User: The target is GRounDhog, a Hedgehog-like protein from Caenorhabditis: MSRFLLLTVLVASVLAAYDDLPKPADPYQPPGTEPKTESTCPDPYKKIITQLRAELGKDVSSIKFTNQLGSRVQKAFGSAHEITMGPSEATLKTNFNGTICRHASTDGFHYIVYPTPGQYNINNAAVEEYFEKFAEFAALGKSANIADLPKDPRNV

The starting binder is a nanobody, numbered sequentially: QVQLQESGGGLVQPGGSLRLSCAASGRISSIGSGSWFRQAPGKEREFVATAFWADDNPFYADSVQGRFTVSRDNAKNTVYLQMNSLKPEDTAVYYCAILIITSGGRVLEYWGQGTQVTVSS

This is the structural model for those sequences.
């Protein structure tokens, strides 16, 4: 069995394995400025998701959409974000201590979005290219040459 | 640790202008965005505009596009809403919401107490 078939299966399994995340502790709320608790996702994240779906449509791959969403939130907020996207609420275990956007979008997908700890930037265009090349490589199956495995630009 | 102070509301005639300010103070690590919402009597709160600290591409509600301009002053930790060509339907309490991204990557959301805008002849 090729390593690339295994990697394709692992990507699909990761989307199915996320846990529902507890709301992070709020370290401080001054008198008279308490956060509203009705939504688990701040509005700016929801606006970005909705706008990007309107721009890219429904025929775009999940890999391309999530990489483009990563670029948009990084540009908007100045740091990289972790993103999950799936057809139902994902189970995700994380020790992140802050606000996590959990959003059931009108586009039919469920999102989890939160800043990458450490506040650094990612070349999302290079990451998107890597994922597209990886998908092409994985599609070769048993015909794939392991020496042609795309290199992840985040592994420097 | 973060306090928001909105200002600049008041009474104005139709066609007039107002400039709202929302100044954040306290322990502020990094502001990600400043947003404006409004709530008219008997209505649900609605989105008005968002400015991002790292990007110059704000969002606007359709009802205010072309009339309102959201901006920010990074040095003063302040978001502004310039409201031009005001209409009676713009009458509402305007609330500021600030997202702060901490050094650990946490997103914290803070809300102001609101400032009244009344557009009436």
């Amino acid at each position: 069995m090729s390593r690339f078939l295994l990697l394709t299966v692992l990507v699909a399994s990761v989307l199915a394995a996320y846990d529902d995340l507890p709301k992070p502790a709020d370290p401080y709320q001054p008198p008279g400025t308490e956060p509203k608790t009705e939504s688990t996702c701040p509005d700016p994240y929801k606006k970005i998701i909705t706008q990007l779906r309107a721009e890219l449509g429904k025929d775009v791959s999940s890999i391309k959409f999530t990489n483009q969403l990563g670029s948009r939130v990084q540009k908007a907020f100045g740091s990289a974000h972790e993103i999950t996207m799936g057809p139902s609420e994902a189970t995700l275990k994380t020790n992140f201590n802050g606000t996590i956007c959990r959003h059931a979008s009108t586009d039919g997908f469920h999102y989890i979005v939160y800043p990458t700890p450490g506040q650094y930037n990612i070349n999302n265009a290079a990451v998107e290219e890597y994922f597209e090349k990886f998908a092409e490589f994985a599609a070769l199956g048993k015909s794939a040459n392991i020496a042609d495995l795309p290199k992840d630009p985040r592994n420097v | 640790q973060v306090q928001l102070q909105e200002s600049g509301g008041g009474l104005v005639q139709p066609g007039g202008s107002l400039r709202l300010s929302c100044a954040a103070s306290g322990r502020i690590s990094s502001i990600g965005s400043g947003s404006w919402f409004r709530q008219a009597p008997g209505k649900e709160r609605e989105f008005v505009a968002t400015a991002f600290w790292a990007d110059d591409n704000p969002f606007y509600a359709d009802s205010v596009q072309g009339r309102f301009t959201v901006s920010r002053d990074n040095a003063k930790n302040t978001v502004y809403l310039q409201m031009n060509s005001l209409k009676p339907e713009d009458t509402a309490v305007y609330y500021c919401a600030i997202l702060i991204i901490t050094s650990g990557g946490r997103v914290l959301e803070y809300w102001g107490q609101g400032t009244q805008v009344t557009v009436s002849s």

Where do they meet?

Advisor: The binder's CDR2 covers the target's helical residues P44, I48, K75, A76 and F77, while CDR3 extends to target N97, T99, P115 and Q119. All structures and effects here are computed, and none is measured.

User: How would you rate S35F/D55G?

Advisor: Very harmful, the predictions suggest. In CDR1, S35 only grazes target P44, while CDR2's D55 forms a salt bridge with target K75. Glycine removes that charge and phenylalanine adds bulk; either could explain why no reliable pose emerges.

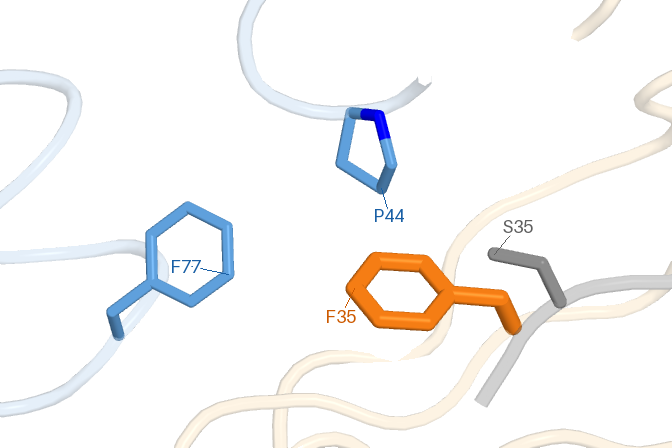
S35F beside target P44 and F77, with the old side chain gray, the new one orange and target residues blue. Dashes in these pictures mark polar contacts in a single prediction; the text follows the consensus of the predictions, so the two can differ.

User: Which binds more strongly, T102K or the running best?

Advisor: The running best, as modelled. T102 in CDR3 hydrogen-bonds through its backbone to target Q119. Lysine keeps that backbone, so the contact does not explain the variant's uncertain placement.

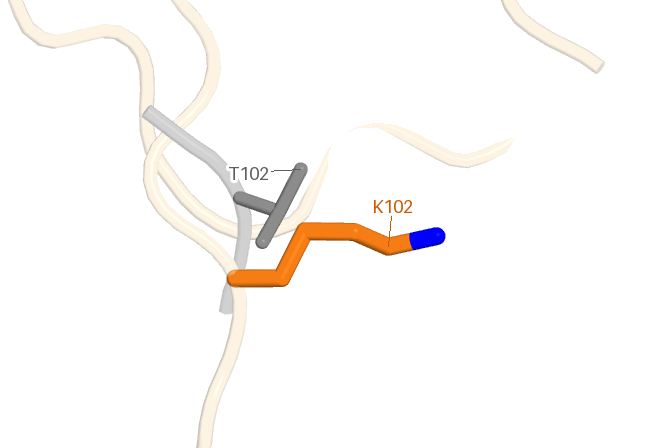
T102K, with no target residue close enough to draw.

User: Say we introduce F52T/N57Y. Gain, loss or no real change?

Advisor: A large predicted loss. CDR2's F52 rests against target P44, I48, A76 and F77, and N57 skims target K75. The variant has no dependable pose. Threonine may cover that nonpolar patch poorly, though the tyrosine could also be responsible.

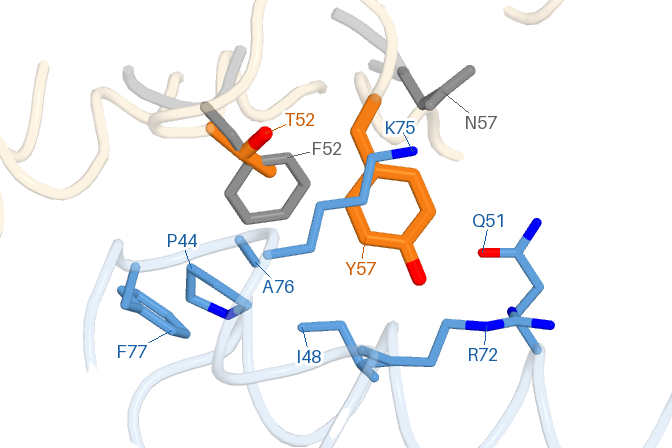
F52T/N57Y near target P44, I48, K75 and F77.

User: How does I101F fare?

Advisor: About equally, by prediction, so it is not kept. In CDR3, isoleucine touches target F77 and Q119, whereas phenylalanine touches F77 and P115. The pose shifts and binder T50 and F52 leave target P44, perhaps offsetting the new packing.

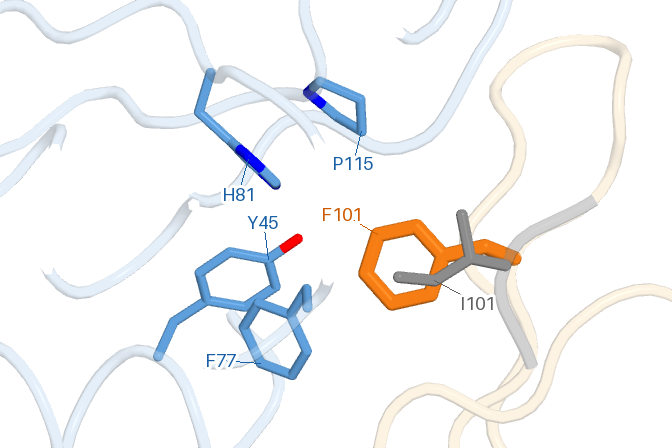
I101F near target F77 and P115, with the old binder laid onto the new pose.

User: True or false: Y110S weakens binding.

Advisor: True, in the model. CDR3's Y110 has no consistent target contact, so the interface does not explain why serine leaves the pose unresolved.

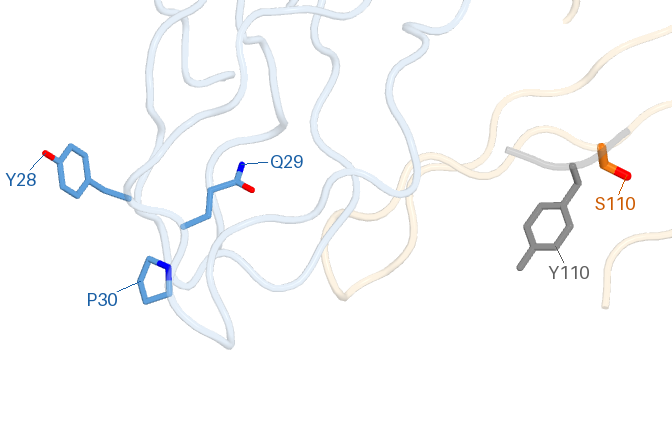
Y110S near target Y28, Q29 and P30.

User: What is your rating of F52M/L108Y?

Advisor: Very harmful, computationally. Methionine replaces the ring on the target's P44/F77 patch, and tyrosine replaces a CDR3 leucine that brushes target T99. Without a credible pose, neither can be singled out.

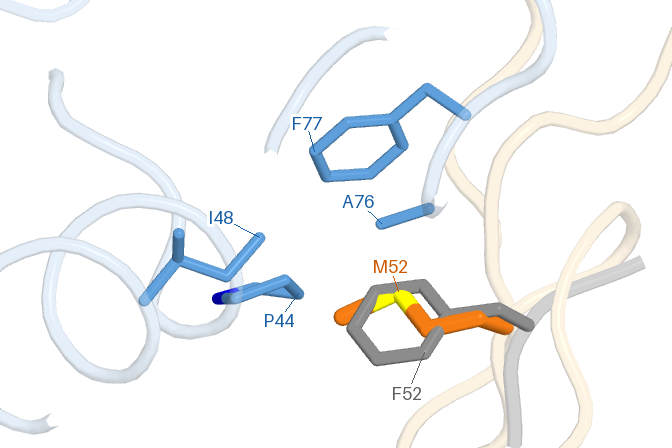
F52M among target P44, I48, A76 and F77.

User: Rank G32L/F52M against the running best.

Advisor: The running best is predicted to bind far more strongly. CDR1's G32 lies at the edge of target A76 and F77, so both substitutions reshape the surface facing one patch. This combination finds no settled pose.

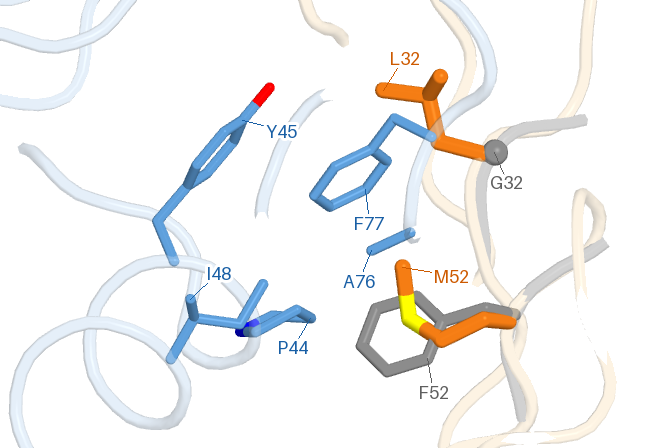
G32L/F52M on the earlier pose, near target P44, A76 and F77.

User: Would S33W bring a gain or a loss?

Advisor: A large computed loss. CDR1's small S33 just reaches target P44 and F77. Tryptophan yields no trustworthy pose, possibly because it crowds them.

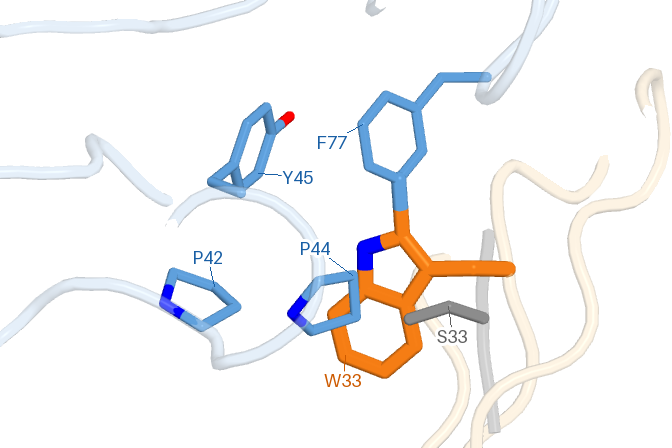
S33W near target P42, P44, Y45 and F77.

User: Briefly, how does D55M/R106Y compare?

Advisor: It is expected to fare far worse, with no clear pose. Methionine cannot form the salt bridge to target K75. Tyrosine replaces a CDR3 arginine that hydrogen-bonds to the backbone of target N97 and lies against G98. Either change could matter.

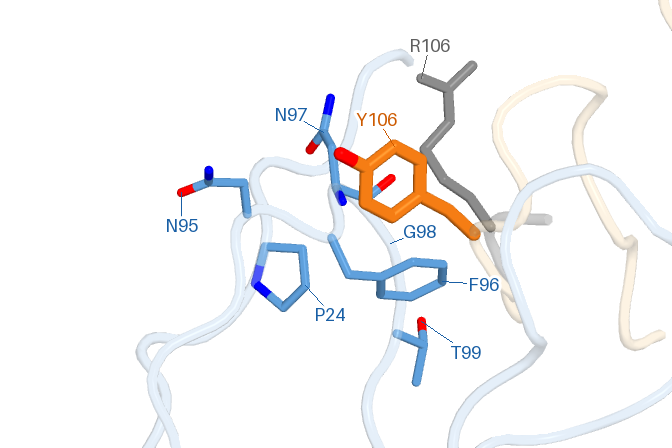
R106Y on the earlier pose, near target N97, G98 and T99.

User: True or false: G32R weakens binding.

Advisor: True, and greatly, by prediction. Glycine's light touch on target A76 and F77 gives way to an uncertain pose. A charge may be unwelcome against these nonpolar residues.

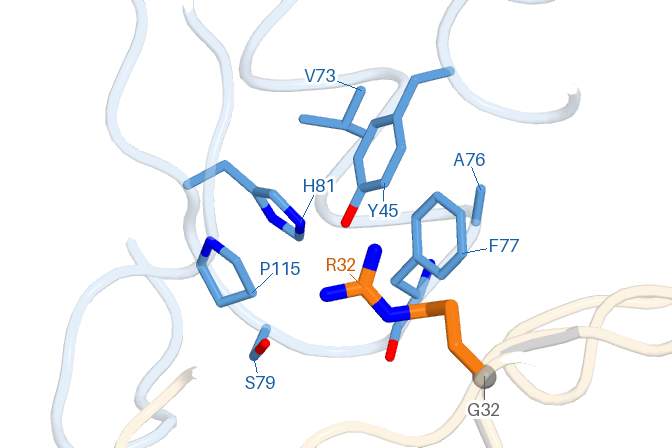
G32R on the earlier pose, near target A76, F77 and H81.

User: How do you rate E109A?

Advisor: Very harmful, as modelled. CDR3's E109 only skims target P42, too little to explain why alanine leaves no reliable pose.

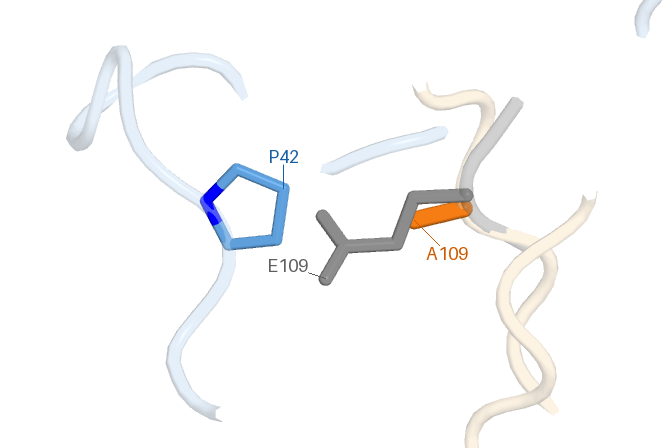
E109A on the earlier pose, beside target P42.

User: Which is stronger, S30R/F52M or the running best?

Advisor: The variant appears stronger in the predictions and becomes the running best. CDR1's S30 has no lasting contact, but the longer arginine hydrogen-bonds to target Q119 and the backbone of F77. M52 retains target P44, A76 and F77 but gives up I48.

The pose shifts: binder N57 gains a hydrogen bond to target Q51, and the S103 backbone gains one to target Q119, while D55 loses its salt bridge. Since F52M also appears in weaker variants, arginine is the likelier contributor, though this pair does not isolate it.

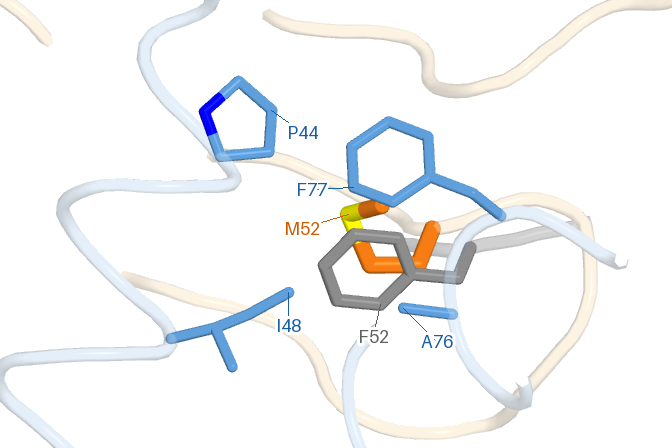
F52M against target P44, I48, A76 and F77.

User: Say we add M52I/S103Q. Gain or loss?

Advisor: A large predicted loss, with no dependable pose. Branched isoleucine may fit the target's P44/F77 patch less well than flexible methionine, or glutamine may disturb CDR3 where its backbone meets target Q119.

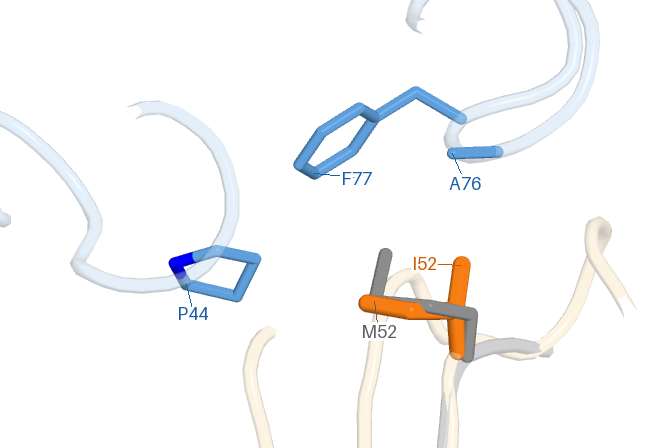
M52I on the earlier pose, near target P44, A76 and F77.

User: How does N57S/S103A fare?

Advisor: Far worse, in the model, and its placement is unclear. Both residues hydrogen-bond to the target, N57 to Q51 and S103 to Q119. Serine may be too short to reach Q51, but alanine's share is unknown.

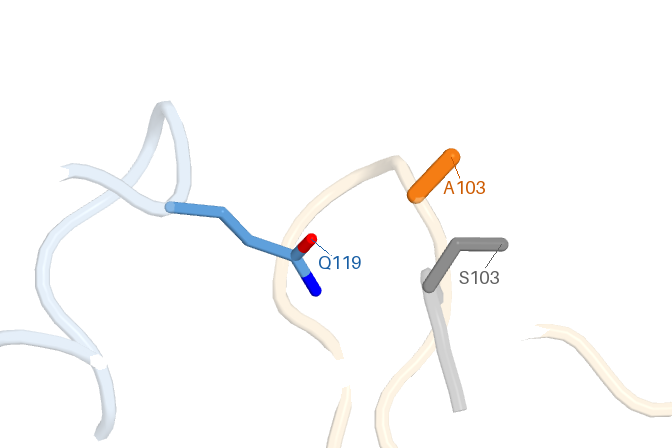
S103A beside target Q119.

User: True or false: G32L now weakens binding.

Advisor: False, predicted binding strengthens, and it is kept. Glycine only grazes target A76, whereas leucine packs against F77, which binder I101 relinquishes. This variant differs from the much weaker G32L/F52M only by S30R, so the arginine seems to set up a pose that accommodates leucine.

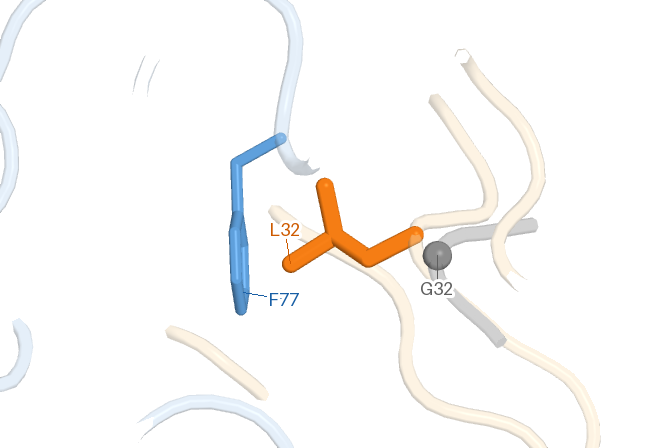
G32L beside target F77.

User: How would you rate V107I/L108Y?

Advisor: Beneficial, by prediction, and both carry forward. In CDR3, I107 keeps valine's contacts with target P42 and T99 and adds a backbone-to-backbone hydrogen bond with target S39. Y108 keeps leucine's contact with target E38 and also reaches K36. The larger side chains may seat CDR3 better along this target loop, though their contributions cannot be separated.

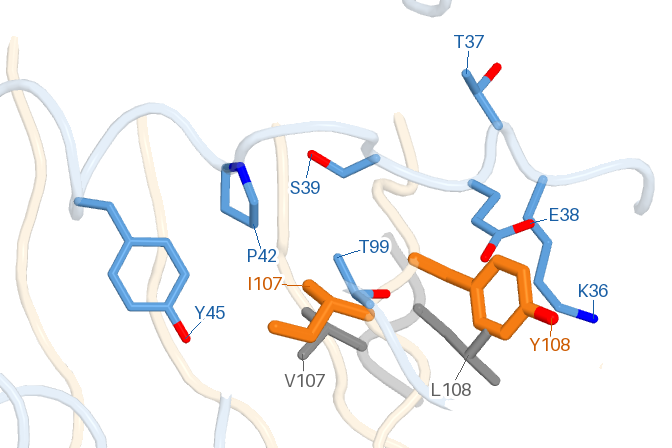
V107I/L108Y near target K36, E38, S39, P42 and T99.

User: Rank N57S/I100V against the running best.

Advisor: The running best is expected to bind more strongly. S57 loses the hydrogen bond to target Q51, and binder I101 slips off target Q119. Neither residue at CDR3 position 100 steadily touches the target, so the lost bond is a plausible cause, though valine could act indirectly.

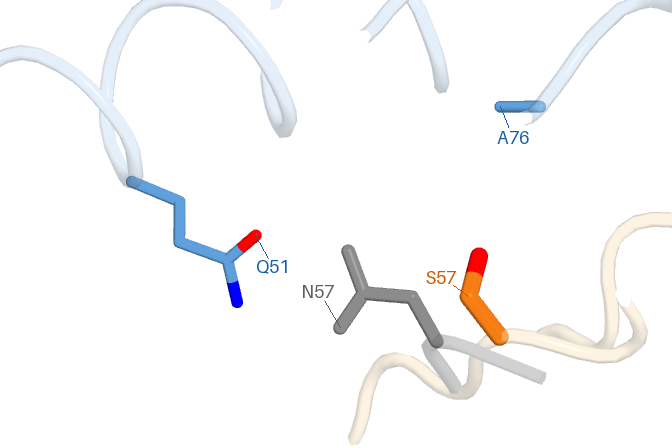
N57S near target Q51 and A76.

User: Which design is best overall, and what does this target want?

Advisor: S30R/G32L/F52M/V107I/L108Y, predicted to bind far better than the start, with a confidently modelled interface: QVQLQESGGGLVQPGGSLRLSCAASGRISRILSGSWFRQAPGKEREFVATAMWADDNPFYADSVQGRFTVSRDNAKNTVYLQMNSLKPEDTAVYYCAILIITSGGRIYEYWGQGTQVTVSS

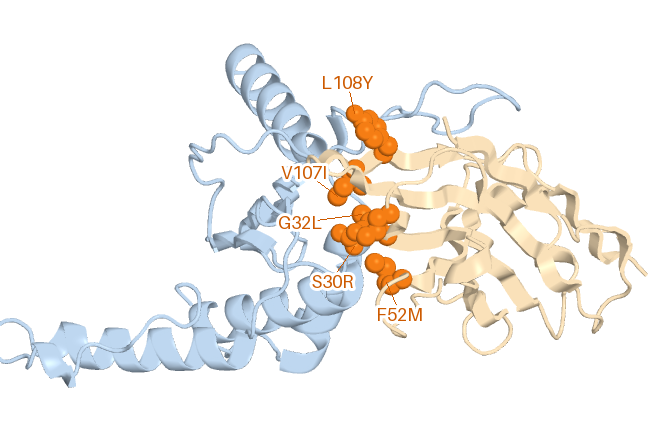
The final complex, target pale blue and binder pale orange, with substituted side chains as orange spheres.

The predictions favor nonpolar cover for the target's helices: binder L32 on F77, M52 on P44, A76 and F77, and F59 on K47 and I48. Around that, they favor polar side chains with enough reach: R30 to target Q119 and the F77 backbone, N57 to target Q51, and R106 to target E38 and N97. CDR3 also bonds through its backbone to target T37, S39, T99 and Q119, with hydrophobic I107 and aromatic Y108 adding packing.

On the starting design, the predictions disfavor tryptophan at binder position 33, arginine at 32, lysine at 102, alanine at 109 and serine at 110. Branched residues at 52 and replacements of D55 or N57 also merit caution, though they appear only in pairs. Context matters: leucine at 32 and methionine at 52 are favored only alongside R30.